# Editing a minibinder against a Nocardia oxidoreductase

The target was a nitroreductase family deazaflavin-dependent oxidoreductase from Nocardia uniformis.

Target sequence: MNGRIGGHLPGWPSARILLLDHIGAKSGIHRTSPLMYHDEGEFVAVVASKGGQPTHPAWFHNLKANPDTTIQIDSAVQRVRARVATDAERDSLWQRCVAFYPGYEFFQRITRGRKIPIVILEPRE

Starting binder sequence: QKKYKKKTIKVGGKSLEIQQPSPNDPFNFVLLDDDGEAIQFPVKNAKTPEDLKDFEFGLSFVLSKKDVDKFIEKARKILQ

This is the structural model for those sequences.
Amino acid sequence: MNGRIGGHLPGWPSARILLLDHIGAKSGIHRTSPLMYHDEGEFVAVVASKGGQPTHPAWFHNLKANPDTTIQIDSAVQRVRARVATDAERDSLWQRCVAFYPGYEFFQRITRGRKIPIVILEPRE
Amino acid sequence: QKKYKKKTIKVGGKSLEIQQPSPNDPFNFVLLDDDGEAIQFPVKNAKTPEDLKDFEFGLSFVLSKKDVDKFIEKARKILQ
């Protein structure tokens, strides 16, 4: 990402961008993607909305194939393990994510049957 | 299924989608890169060009100033 560090959006004080490292499930190419994230205290959540597109984003598949990775928030790099939120976890997380960004509900409507997953990024040793 | 309006702007191998869910809804701004990854920035209100200032700053985290300026110029044209 052009050397930019993830962080706080000034006109959206609670919105935050992280830089996610992920490895291409087929290609093995290392990639870094900026994502809006949701701070849940014990973990960070990222929403695989892909702007309402009918397929999951590549980073979702990449994290499923290789869940141990790193994220960067501001200057801090953290080691994390990715997992797909269970249905019960997703229901609770989805409500909070939509309260922050109502656009997720619109994206869900236009995916034409793709239930948008939420990925939980937990600290790891 | 409800129709929605969208416009796509391309700059430097990246696509910006500007979507309006219904005529009374604000616009959604979604950046799609060459690999098909979607980066969306929250935009509280997209009714006026001034509403783009926060989006412009958000883009600056991921794009060069030149590319940001081009996206914003084209987006403002659509909003008129």

Every structure and binding outcome here was predicted by computer, and none was measured.

## Round 1: Leu63 to Glu

The binder's Leu63, a loop residue without consistent target contact, became Glu. The predicted effect was strongly negative. The binder could no longer be placed reliably, a result the original contacts did not explain.

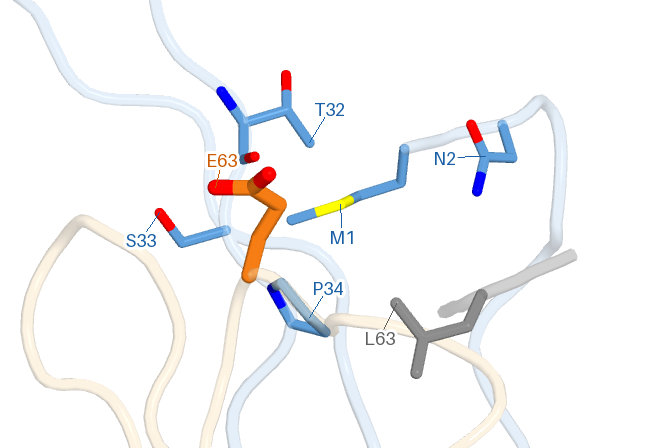
Leu63 to Glu, overlaid on the earlier pose, with the old side chain gray, the new one orange, and target residues including Met1 and Pro34 blue. Only one of the repeated predictions is pictured each time, with dashes for its possible hydrogen bonds; a bond that most other predictions lack is treated as absent in the text.

## Round 2: Glu17 to Ala, Glu37 to Ile, Ala38 to Trp, Gly58 to Asn

In the binder's strands, Glu17 had grazed target Gln53, Glu37 had hydrogen-bonded to target Ala58's backbone, and Ala38 had touched target Lys50. Helical Gly58 had no regular partner. Together, the edits had a negative predicted effect. Placement was uncertain, but Ile could not supply Glu's side-chain hydrogen bond, and Trp may have been too bulky.

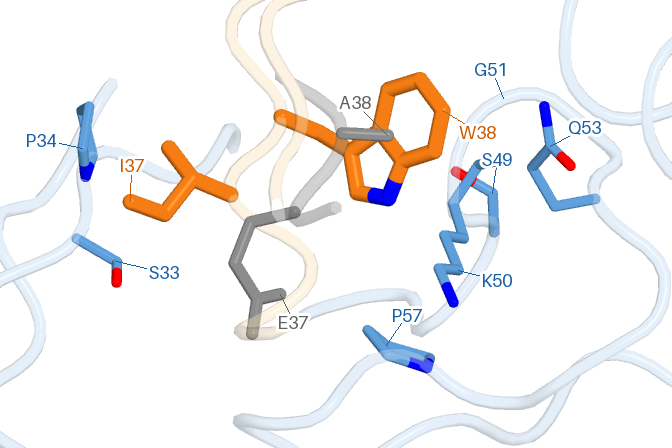
Ala38 to Trp and Glu37 to Ile near target Lys50 and Pro57.

## Round 3: Gln40 to Tyr, Pro42 to Met, Phe61 to Thr

The binder's strand residue Gln40 had hydrogen-bonded to target Ser49, loop Pro42 had nestled against target Trp12, Met36 and Tyr101, and helical Phe61 had met target Arg4. The prediction was sharply negative, with no dependable pose. Losing the polar contact or proline's rigidity could have contributed.

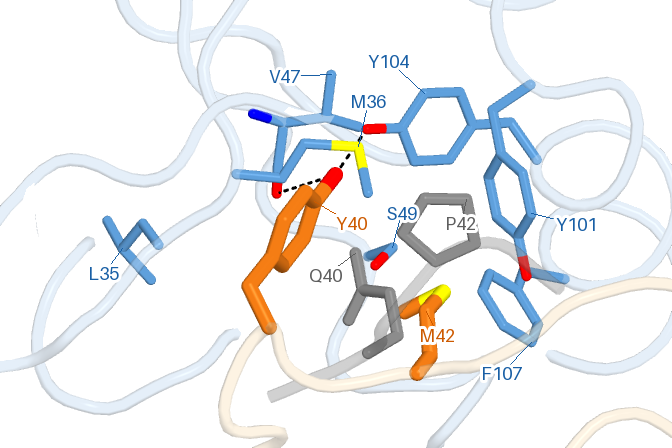
Gln40 to Tyr and Pro42 to Met near target Met36, Ser49 and Tyr101.

## Round 4: Gln19 to Arg, Ala38 to Asn, Ile39 to Met, Phe41 to Leu

Gln19, in the binder's second strand, had contacted target Gly51 and Phe106. Its fourth-strand Ala38, Ile39 and Phe41 had touched target Lys50, Pro34 and Ile17, respectively. This set had a large negative predicted effect and left the pose unresolved, possibly by disturbing the fit along that fourth strand.

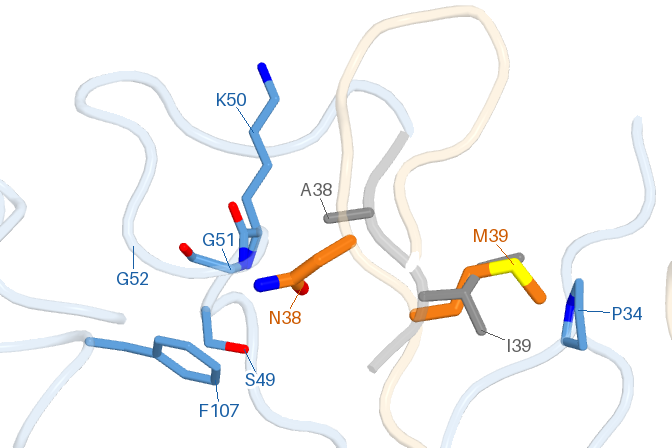
Ala38 to Asn and Ile39 to Met, overlaid on the earlier pose, near target Pro34 and Lys50.

## Round 5: Phe41 to Leu

The binder's Phe41, which had rested against target Ile17, now changed alone. The predicted effect was negative. No trustworthy pose emerged, but Leu is also hydrophobic, so the ring's size or flat shape probably mattered.

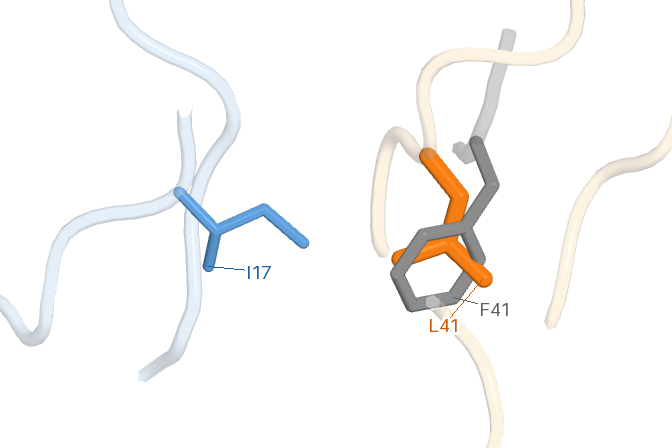
Phe41 to Leu beside target Ile17.

## Round 6: Glu37 to Lys, Ala38 to Asn, Leu63 to Tyr

The binder's Glu37 had contacted target Pro57 and Ala58, Ala38 had met target Lys50, and Leu63 had lacked a partner. The computed effect was heavily negative, and placement was unreliable. Reversing a charge near target Lys50 was one plausible cause.

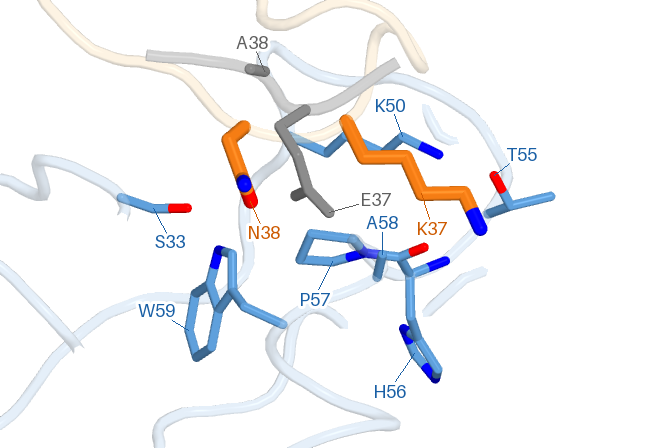
Glu37 to Lys and Ala38 to Asn, overlaid on the earlier pose, near target Lys50 and Ala58.

## Round 7: Phe61 to Arg

The binder's helical Phe61 had leaned on target Arg4. Replacing it had a roughly neutral predicted effect, so the start remained the best design so far. In a shifted pose, Arg61 grazed target Asp74 and binder Pro42 left target Trp12. The ring was apparently dispensable in this design.

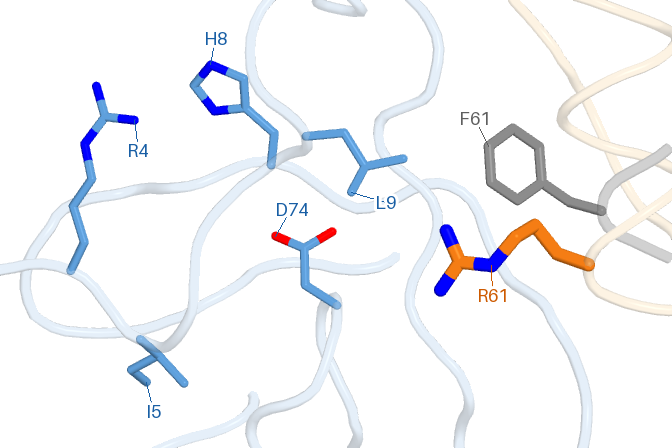
Phe61 to Arg near target Arg4 and Asp74.

## Round 8: Gln19 to Leu

The binder's Gln19 had hydrogen-bonded to target Gly51's backbone and touched target Phe106. The predicted effect was positive, and the edit was kept. Leu gave up the hydrogen bond but stayed against Phe106. A nonpolar side chain likely suited that aromatic surface, being easier to remove from water than an amide.

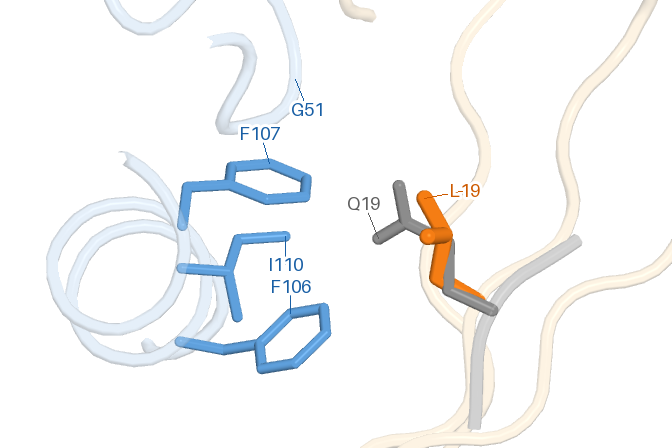
Gln19 to Leu near target Gly51 and Phe106.

## Round 9: Lys14 to Tyr, Asn28 to Phe, Gln40 to Glu, Val62 to Tyr

In the binder's strands, Lys14 had no lasting contact, Asn28 had hydrogen-bonded to target Tyr101, and Gln40 to target Ser49. Helical Val62 had touched target Pro34. With a positive predicted effect, all four edits were carried forward.

Phe28 lay against target Tyr101, Gly103, Phe106 and Phe107, while Glu40 kept the Ser49 bond and added one to target Gly51's backbone. Tyr62 still met Pro34, and Tyr14 found no partner. Elsewhere, binder Pro42 reached target Leu9, and binder Asp54 bonded to target Gly11. Aromatic packing and a carboxylate's ability to accept hydrogen bonds may both have helped, though neither was tested alone.

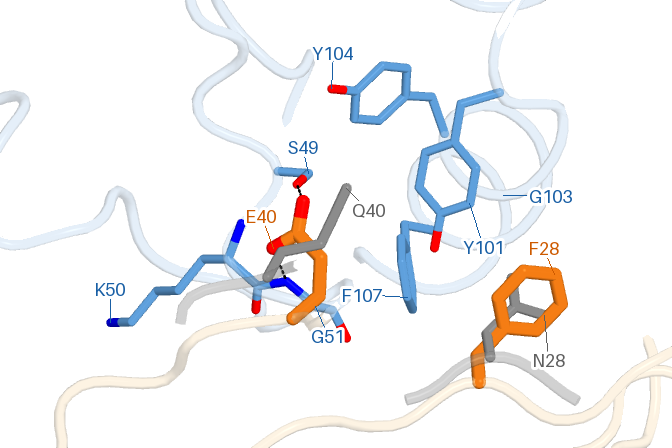
Gln40 to Glu and Asn28 to Phe near target Ser49, Gly51, Tyr101 and Phe107.

## Round 10: Ala38 to Trp, Lys44 to Val, Phe61 to Asp

The binder's Ala38 had touched target Lys50, and its loop Lys44 target Trp12. Its Phe61 by now lay against target Met1, Arg4, Leu19 and Pro34. The predicted effect was strongly negative, leaving no reliable pose. Crowding by Trp, or Asp's charge among largely nonpolar neighbours, might explain it.

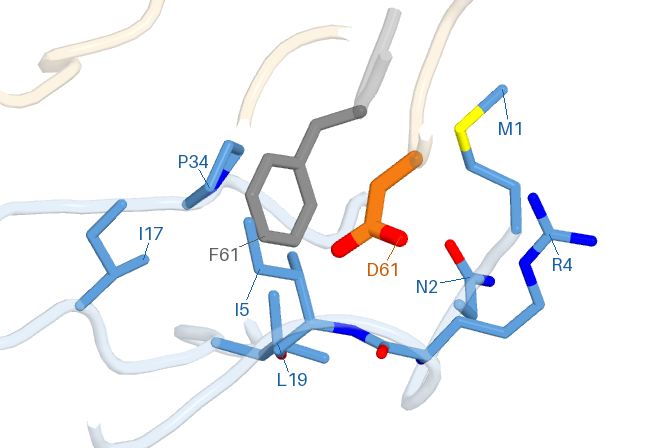
Phe61 to Asp near target Met1, Arg4, Leu19 and Pro34.

## Round 11: Val30 to Ala, Glu37 to Gln, Pro42 to Leu, Lys44 to Leu

The binder's third-strand Val30 had touched target Gly51 and Phe107, and Glu37 had bonded to target Ala58. Its Pro42 had met target Leu9, Met36 and Tyr101, and Lys44 target Trp12. A large negative effect was predicted. The pose was uncertain, though shrinking Val or loosening the proline loop could have spoiled the packing.

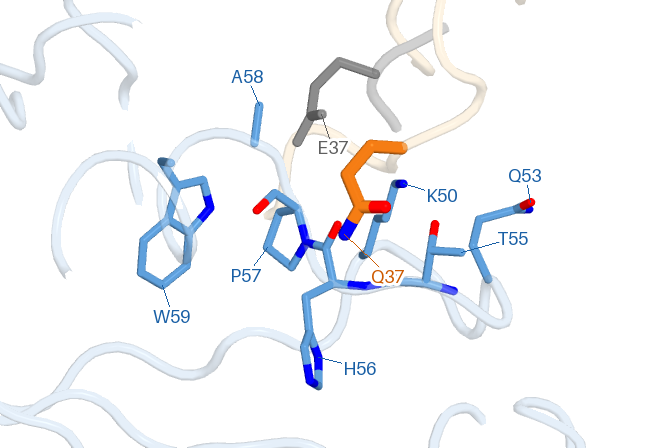
Glu37 to Gln, overlaid on the earlier pose, near target Pro57 and Ala58.

## Round 12: Phe55 to Leu, Gly58 to Tyr, Tyr62 to Val

In the binder's helix, Phe55 and Gly58 had lacked consistent contacts, while Tyr62 had touched target Pro34. The predicted effect was strongly positive, making this the best design so far.

Tyr58 hydrogen-bonded to target Ala15's backbone and pressed against target Ala15 and Ile17. Val62 only brushed target Met1 and Ile5, and Leu55 had no partner. As the pose shifted, binder Phe28 traded target Phe106 and Phe107 for Pro102, binder Ile39 gained target Pro34, and binder Pro42 traded target Leu9 for Phe100. Tyrosine's ring and hydroxyl plausibly supplied a new anchor, although the two smaller replacements may also have let the helix settle.

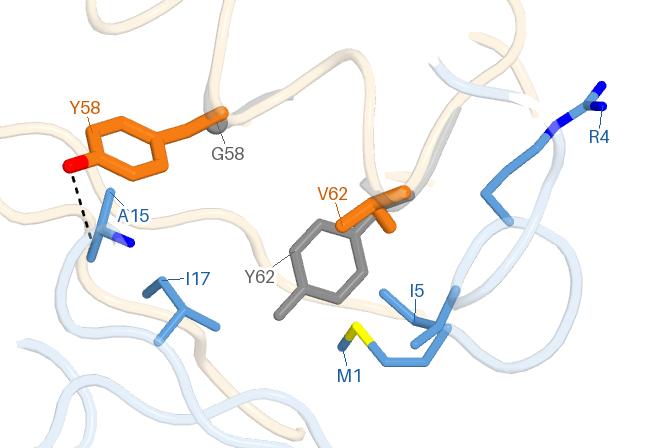
Tyr62 to Val and Gly58 to Tyr, with the old binder overlaid on the new pose, near target Ile5, Ala15 and Ile17.

## Round 13: Glu17 to Pro, Phe41 to Leu, Val62 to Lys

The binder's Glu17 had no steady partner, Phe41 had skimmed target Met36 and Tyr101, and Val62 target Met1 and Ile5. The prediction came out sharply negative, without a credible pose. Such light contacts explained little, but proline, lacking a backbone NH, may have disrupted the binder's second strand.

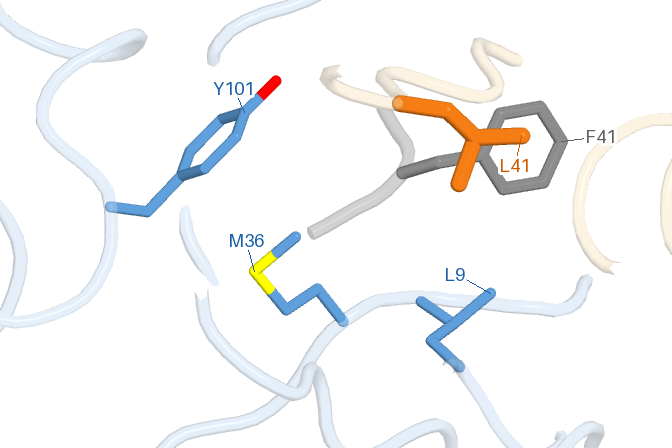
Phe41 to Leu near target Leu9, Met36 and Tyr101.

## Round 14: Asp33 to Leu, Glu37 to Val, Val62 to Thr, Leu63 to Met

The binder's Glu37 had bonded to target Ala58, and Val62 had brushed target Met1 and Ile5. Its strand Asp33 and loop Leu63 had no regular contacts. The predicted effect was heavily negative. Val37 merely grazed target Ser33, the other replacements found no partners, and binder Lys44 lost target Phe100 and Pro102. Losing the Ala58 bond was a likely contributor.

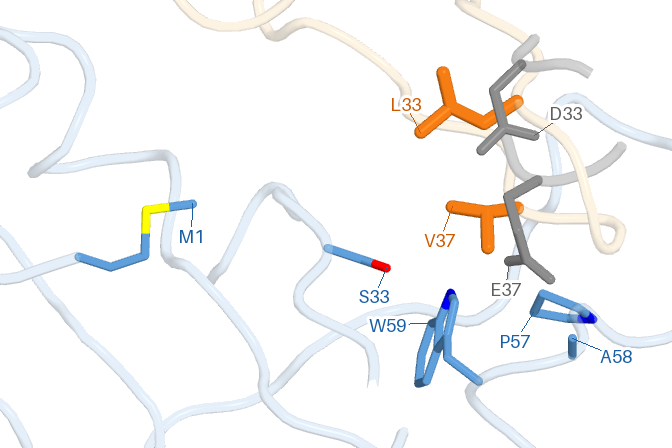
Glu37 to Val and Asp33 to Leu near target Ser33 and Ala58.

## Round 15: Tyr14 to Gln, Pro21 to Lys, Phe28 to Leu

The binder's Tyr14 had lacked a partner, loop Pro21 had touched target Phe106, and Phe28 had covered target Tyr101, Pro102 and Gly103. These edits had a strongly negative predicted effect. Placement became doubtful, perhaps because a charged Lys and a smaller Leu matched this nonpolar patch poorly.

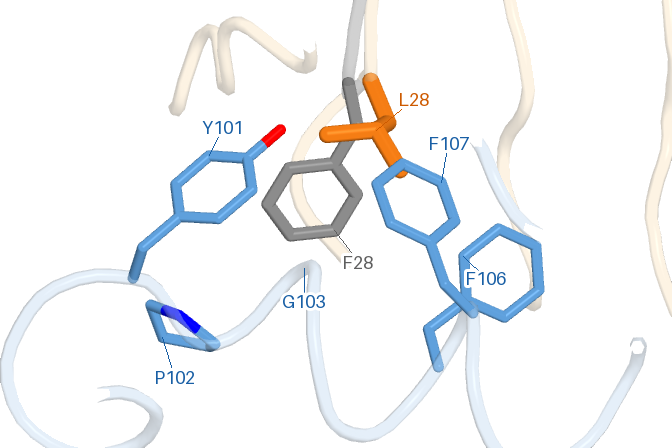
Phe28 to Leu, overlaid on the earlier pose, near target Tyr101, Pro102 and Gly103.

## Round 16: Ile39 to Met

Ile39, in the binder's fourth strand, had rested on target Pro34. This single edit had a large negative predicted effect. Met scarcely reached Pro34, and the pose shifted. Binder Glu40 lost a bond to target Lys50's backbone, binder Phe28 moved from target Pro102 to Phe106 and Phe107, and binder Pro42 from target Phe100 to Tyr101. Branched, strand-favoring Ile probably held an alignment that flexible Met could not.

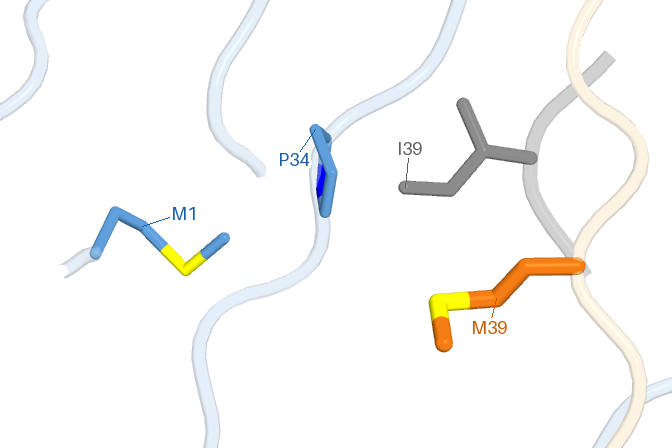
Ile39 to Met near target Met1 and Pro34.

## Round 17: Tyr4 to Phe, Leu32 to Ala, Ile39 to Leu, Val62 to Asn

The binder's loop Tyr4 had touched target Phe106 and Ile110, and Ile39 target Pro34. Its strand Leu32 had grazed target Gln53, and Val62 target Met1 and Ile5. The computed effect was strongly negative. Phe4 kept its contacts, Ala32 had none, and Leu39 and Asn62 made only glancing ones. Contacts elsewhere shifted as in round 16, suggesting that losing Ile39 again contributed.

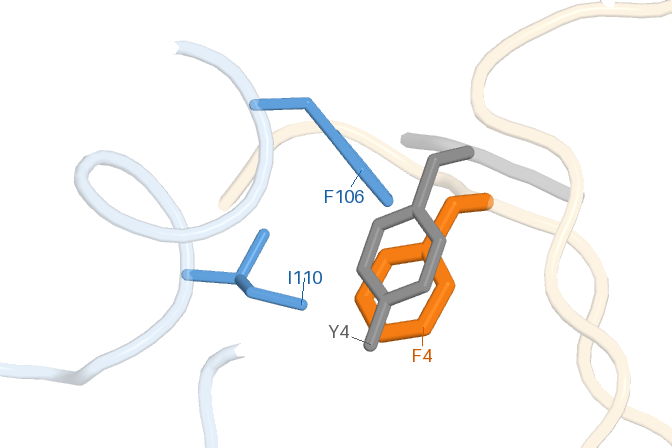
Tyr4 to Phe beside target Phe106 and Ile110.

## The final design

The round 12 design was best overall, with a strongly positive predicted effect relative to the start. It carried Lys14 to Tyr, Gln19 to Leu, Asn28 to Phe, Gln40 to Glu, Phe55 to Leu and Gly58 to Tyr, and its interface was modelled with confidence.

Final sequence: QKKYKKKTIKVGGYSLEILQPSPNDPFFFVLLDDDGEAIEFPVKNAKTPEDLKDLEFYLSFVLSKKDVDKFIEKARKILQ

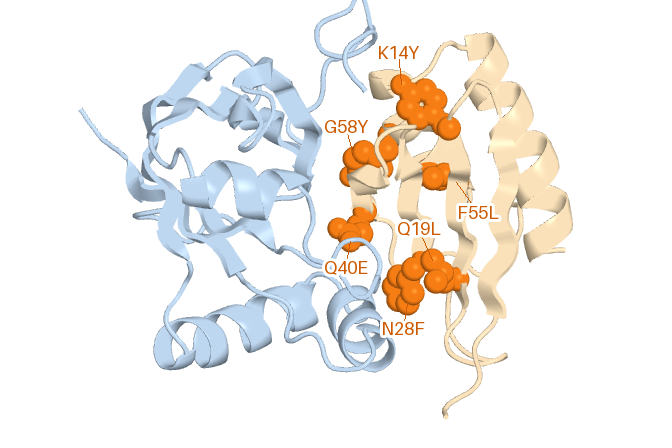
The final complex, with the target pale blue, the binder pale orange, and side chains differing from the start as orange spheres.

## What this target wants from a binder

The predictions favored nonpolar and aromatic side chains against the target's Tyr101 to Ile110 stretch, supplied by binder Tyr4, Leu19, Pro21, Phe28 and Val30. Along the binder's fourth strand, they favored hydrogen-bond acceptors at Glu37 and Glu40, facing target Ala58 and Ser49 to Gly51. Beside these sat small Ala38, branched Ile39 against target Pro34, aromatic Phe41 and rigid Pro42. The favored helix offered Tyr58 to target Ala15 and Ile17.

Single edits supported binder Leu19, Ile39 and Phe41 most directly, while the other preferences were inferred from grouped edits and contacts. The predictions argued against Met at binder position 39, Leu at 41 and Glu at 63 and, less certainly, against enlarging Ala38 or replacing Glu37 or Pro42.